Designing a nanobody against ribosomal protein eL14

How can a small binder grip a surface where charged and nonpolar side chains sit close together? Covering nonpolar groups is usually favorable, but covering a charge or a backbone amide costs energy unless a partner replaces the displaced water. The target here is large ribosomal subunit protein eL14, or a domain of it, and the binder is a nanobody. All structures and binding effects below are model predictions, not experimental findings.

Target: MSAMEVGRVCVKLKGREAGRRCVIVDIIDRNYVLVTGPEDLTGVRRRRVNMSHLEPLDEKIDIERNATDEEVKAALTA

Starting nanobody: QVQLQESGGGLVQPGGSLRLSCAASGTLDSGYTHGWYRQAPGKERELVASIGAFDLTSYAESVEGRFTISRDNVKNTLYLQMNSLKPEDTAMYYCRDFGTDSWGQGTQVTVSS

This is the structural model for those sequences.
């Protein structure tokens, strides 16, 4: 239900990081987004992820496109 | 891998409260996200609350301020405290461990006079 957009909090569904939270920081194309946990907060490294491997949560944080890991961490913990 | 069993559902009057429990057969890894979903008749299953690393929580707008998710890593149990219940909250409630993609069997909550 929640839109895949910059600032959207998601849960990874696949891979070693499955079950961990991340935030969309950029929309790459119709299939891929750039996410970060950041790693020191959630365990998810900054990397490209297929949208189908994410479950969006209702939570969205206020960040600009390509926000740094520090900016994302600050927004999640504010 | 982890087996989950919900309990605590039942019949309650509008404005009432219920506390749901989700007992895990093994360790609930606090680094994973755990959540409560609900499904009302004729509707899609929706995520209502989740808790993840560092106990970061998220709630659906429809339940925010009324529901509180928590987990006890000693008892390996996930909880959902539901206050100020409304008829619209009537649904089958399920818990999920996102790390192992495990689901419970569900517990029915019915809010009616």

Residues are numbered sequentially along each chain, with no antibody numbering scheme. Every substitution is in the binder, and each mutant is compared with the parent sequence, the best design so far. The starting nanobody has no reliably predicted binding position.

1. Would Ser58Ala, in CDR2, be expected to raise or lower binding? Result: Lower it, most likely. The substitution removes a hydroxyl, but neither version docks convincingly, so contacts cannot explain the drop.

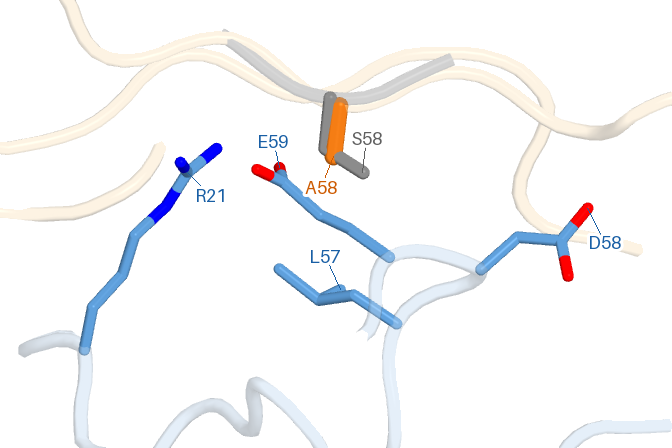
Ser58Ala near target Arg21, Leu57, Asp58 and Glu59, with old side chains gray, new ones orange and target residues blue. Here and below, any dashes link polar atoms that lie close in one sampled model; the text goes by what most predictions agree on, which may be fewer bonds.

2. Would Arg96Asp+Gly99Asn, both in CDR3, improve predicted binding? Result: No, it is a setback. One substitution reverses a charge and the other restricts a flexible backbone. The placement remains uncertain, leaving the cause unknown.

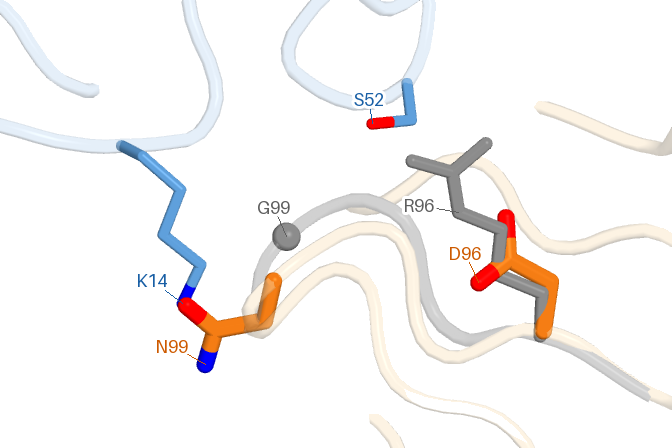
Arg96Asp+Gly99Asn near target Lys14 and Ser52, with the old binder laid onto the new pose.

3. After Tyr32Lys, in CDR1, is the binder predicted to bind more or less avidly? Result: More avidly, it seems. A credible pose emerges, with Lys32 hydrogen bonding to the backbone of target Ala18 and lying against target Gly19 and Arg20. That bond may outweigh repulsion from the similarly charged arginine. This mutant becomes the parent sequence.

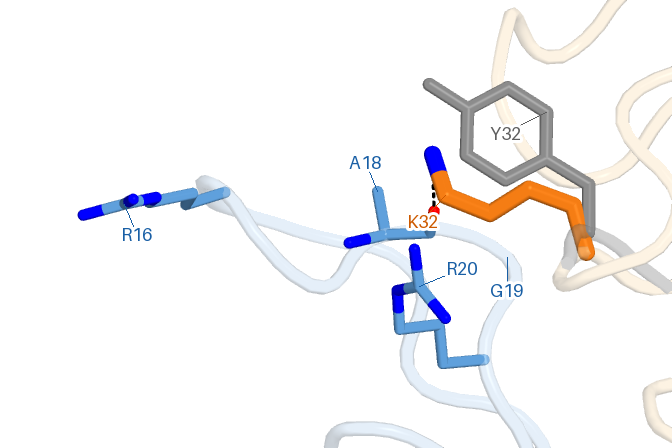
Tyr32Lys beside target Arg16, Ala18, Gly19 and Arg20.

4. Does Phe54Leu, in CDR2, make this a weaker binder in the model? Result: No, binding is about the same. Both side chains rest on target Leu41, suggesting that this nonpolar contact needs no aromatic ring. Phe54 stays.

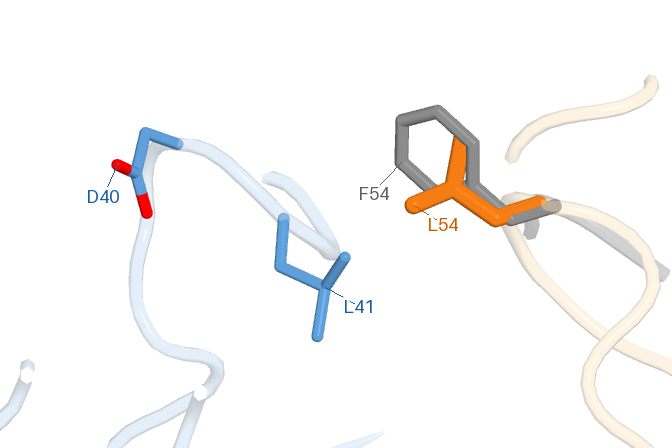
Phe54Leu beside target Asp40 and Leu41.

5. Would Thr33Glu+Phe98Trp, in CDR1 and CDR3, be expected to raise or lower binding? Result: Raise it greatly, most likely. Glu33 retains threonine's contact with target Val11 and its backbone pairing with target Gly19, and adds a salt bridge to target Arg21. Trp98 covers target Val11 and Glu55 as phenylalanine did, but can also donate a hydrogen bond to that glutamate. Target Arg21 exchanges bonds with binder Ser50 for contacts with binder Leu56 and Thr57. Either substitution could drive the gain, and both carry forward.

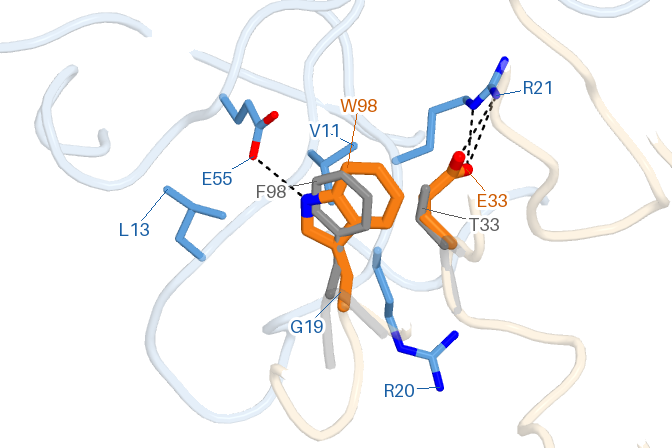
Thr33Glu+Phe98Trp with target Val11, Gly19, Arg21 and Glu55.

6. Would Gly31Ser+Leu56Phe, in CDR1 and CDR2, improve on the parent sequence's predicted binding? Result: No, it falls behind. Phe56 keeps leucine's contacts with target Arg21 and Leu41 and reaches target Leu76. Ser31, however, loses glycine's backbone hydrogen bond to target Arg20, which may cost more than the extra packing returns.

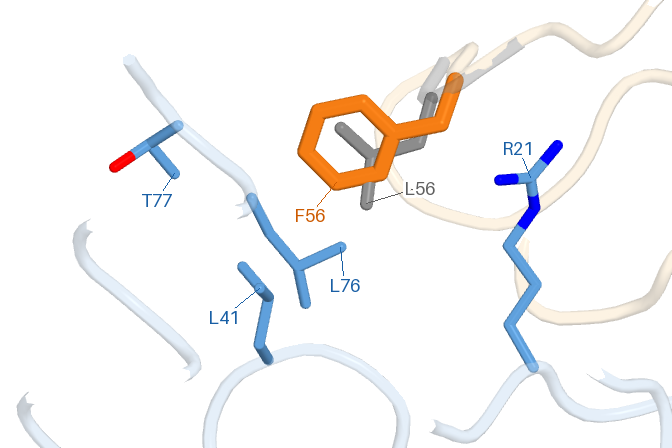
Leu56Phe among target Arg21, Leu41, Leu76 and Thr77.

7. After Ala53Gly+Arg96Tyr, in CDR2 and CDR3, is modelled binding more or less avid? Result: Far less avid, and the pose becomes unreliable. Ala53 only grazed target Leu41 and Thr42, whereas Arg96 formed a salt bridge with target Glu55. Losing that charge is the likelier cause, although glycine could also loosen CDR2.

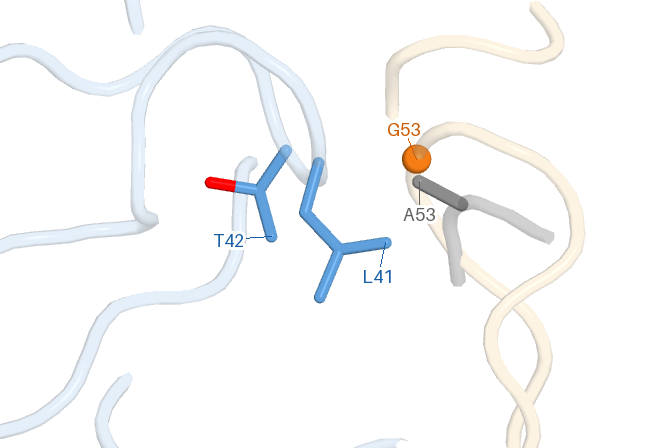
Ala53Gly beside target Leu41 and Thr42.

8. Does Glu33Tyr weaken predicted binding? Result: Yes, severely. The model can no longer place the binder with confidence. Glu33 paired with target Gly19 and Arg21 while touching target Val11, and a bulky, neutral ring cannot reproduce its salt bridge. This single substitution shows that position 33 matters, whether through charge, fit or both.

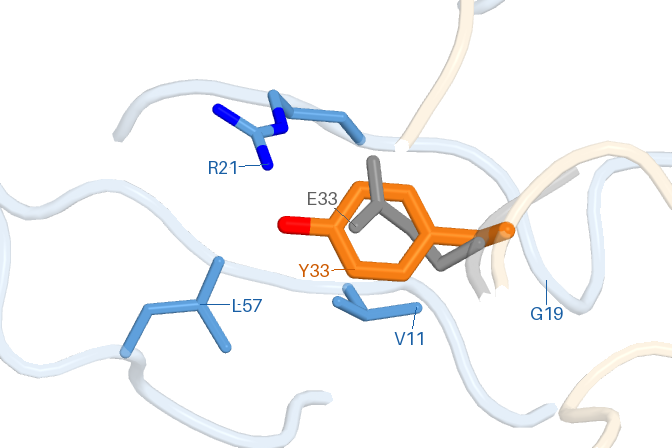
Glu33Tyr laid onto the earlier design's pose, beside target Val11, Gly19, Arg21 and Leu57.

9. Would Ser58Ile+Arg96Leu be expected to raise or lower binding? Result: Lower it sharply, most likely. Serine touched target Leu57, and isoleucine adds target Val9, Arg21 and Glu59. But Leu96 makes no lasting contact, and target Glu55 loses both its salt bridge and a hydrogen bond from binder framework residue Tyr37. Broader packing apparently cannot pay for stripping a carboxylate of these partners.

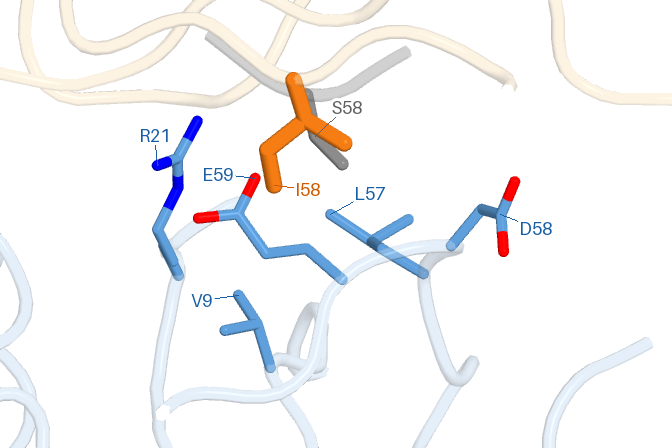
Ser58Ile among target Val9, Arg21, Leu57 and Glu59.

10. Would Asp29Gly+Glu33Asn, both in CDR1, be a predicted improvement? Result: No, a major setback, with no dependable pose. Asp29 had no persistent target contact, so suspicion falls on Asn33. It is polar, but shorter than glutamate and without the charge that complements target Arg21.

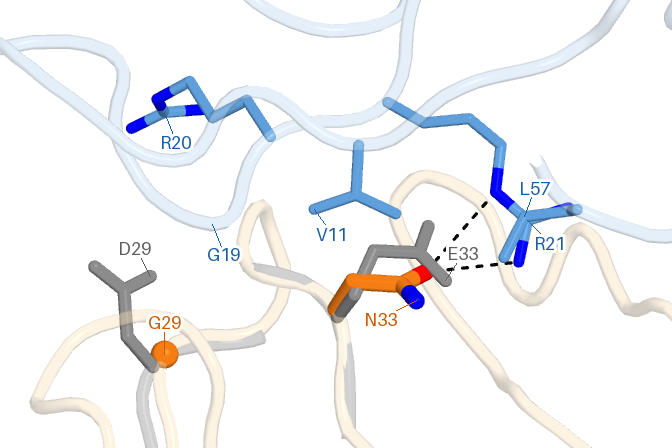
Asp29Gly+Glu33Asn, with target Val11, Gly19, Arg20 and Arg21.

11. After Phe54Pro+Ser58Thr, is the binder expected to bind more or less avidly? Result: More avidly, it seems. Pro54 preserves the contact with target Leu41 and may stiffen CDR2. Thr58 extends serine's packing from target Leu57 to Asp58 and Glu59, and hydrogen bonds to target Arg21 and Glu59. Binder Leu56 now reaches target Leu76, while binder Thr57 loses its backbone bond to target Arg21. Threonine's methyl and hydroxyl plausibly suit this mixed surface, though its effect is not separated from proline's. Both enter the parent sequence.

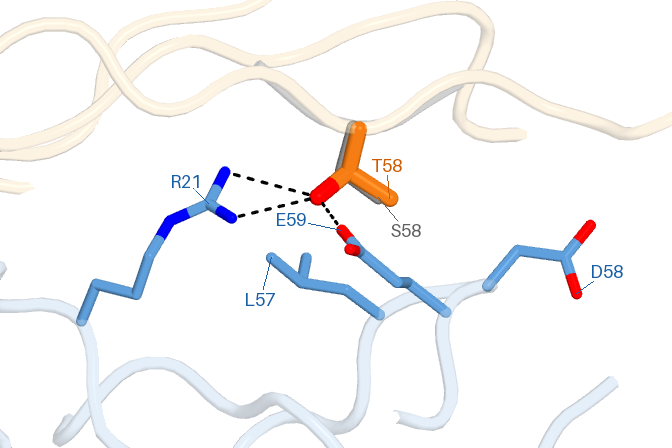
Ser58Thr with target Arg21, Leu57, Asp58 and Glu59.

12. Does Lys32Tyr+Glu33Val make this a weaker binder in the model? Result: Yes, much weaker. Tyr32 still lies against target Gly19 and Arg20 but loses target Ala18. Val33 keeps the backbone pairing and the contact with target Val11, yet forms no salt bridge. Binder Thr58 also loses its hydrogen bonds, suggesting that the polar network around target Arg21 unravels.

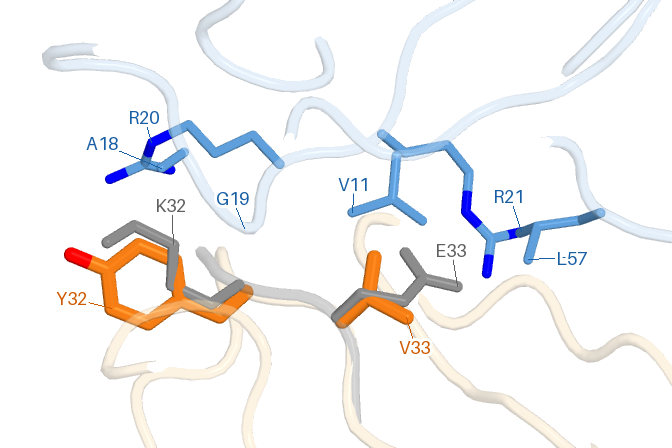
Lys32Tyr+Glu33Val beside target Val11, Ala18, Gly19, Arg20 and Arg21.

13. Would Leu56Tyr+Thr57Asp, both in CDR2, be expected to raise or lower binding? Result: Lower it greatly, most likely. Tyr56 retains the backbone bond to target Arg21 and packing on target Leu76, but no longer packs against target Arg21 or Leu41. Asp57 puts a negative charge near target Glu59, which threonine only brushed. Binder Gly31 and Thr58 each lose a hydrogen bond too. Poor fit and repulsion may both contribute.

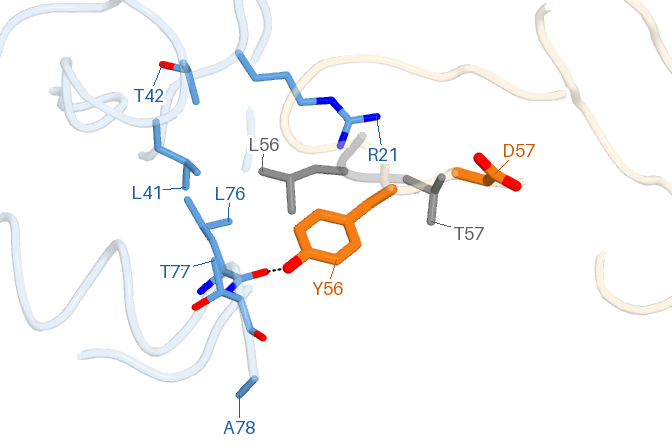
Leu56Tyr+Thr57Asp near target Arg21, Leu41, Thr42 and Leu76.

14. Would Ile51Val+Ala53Phe, both in CDR2, improve predicted binding? Result: No, it is a step back. Val51 skims target Arg21 as isoleucine did, while Phe53 packs more fully than alanine against target Leu41 and Thr42. These contacts do not account for the decline.

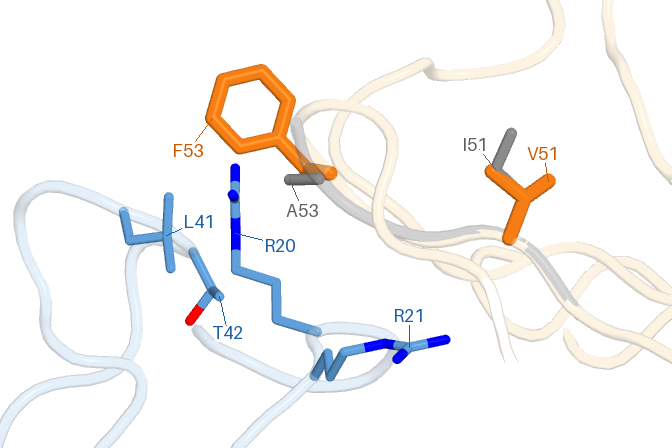
Ile51Val+Ala53Phe near target Arg21, Leu41 and Thr42.

15. After Pro54Phe+Thr58Val, is modelled binding more or less avid? Result: Less avid, it seems. Phe54 still meets target Leu41. Val58 matches threonine's shape and packing but, lacking a hydroxyl, cannot bond to target Arg21 or Glu59. That points to the hydroxyl, although proline is removed too and binder Gly31 loses its bond to target Arg20.

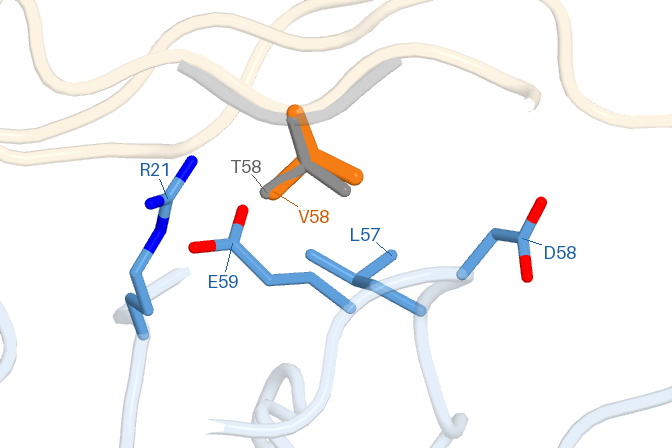
Thr58Val with target Arg21, Leu57, Asp58 and Glu59.

16. Does Lys32Tyr+Trp98Phe weaken predicted binding? Result: No, it is essentially unchanged. Tyr32 gives up the hydrogen bond to target Ala18, and Phe98 the one to target Glu55, while still covering target Val11 and now touching target Gly19. Both bonds appear dispensable in this background, suggesting that position 33 drives most of the change in mutants 5 and 12. The parent sequence stays.

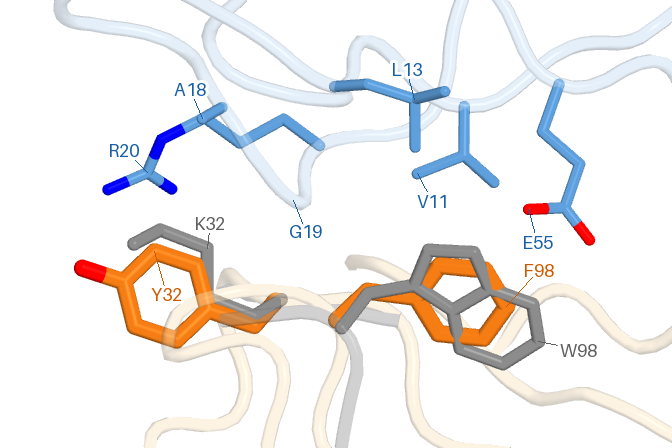
Lys32Tyr+Trp98Phe with target Val11, Ala18, Gly19, Arg20 and Glu55.

The best design is mutant 11, carrying Tyr32Lys+Thr33Glu+Phe54Pro+Ser58Thr+Phe98Trp. It has a confidently modelled interface and is predicted to bind far better than the starting nanobody.

Final nanobody: QVQLQESGGGLVQPGGSLRLSCAASGTLDSGKEHGWYRQAPGKERELVASIGAPDLTTYAESVEGRFTISRDNVKNTLYLQMNSLKPEDTAMYYCRDWGTDSWGQGTQVTVSS

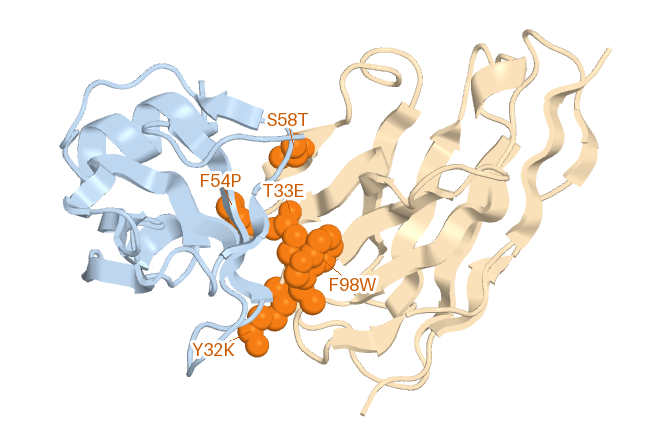
The final complex, with the target pale blue, the binder pale orange and side chains that differ from the start as orange spheres.

What does this target want from a binder? The predictions favor partners for two strand charges: binder Glu33 for target Arg21, and binder Arg96, supported by Tyr37, for target Glu55. The evidence for Glu33 is more direct, since Arg96 is only ever replaced alongside another residue. They also favor a small hydroxyl-bearing threonine at binder position 58, between target Arg21 and Glu59, and backbone hydrogen bonds from binder Gly31, Glu33 and Leu56 to the target's Gly19 to Arg21 strand.

Nonpolar contacts complete the interface: binder Leu56 against target Leu41 and Leu76, a nonpolar residue such as proline at 54, and an aromatic ring at 98 over target Val11. Binder Lys32 helps establish the pose but later appears replaceable. The predictions discourage neutral residues at 33 or 96 and, more tentatively, bulky rings at 53 or 56, an acid at 57, and any extra packing gained at the expense of a salt bridge.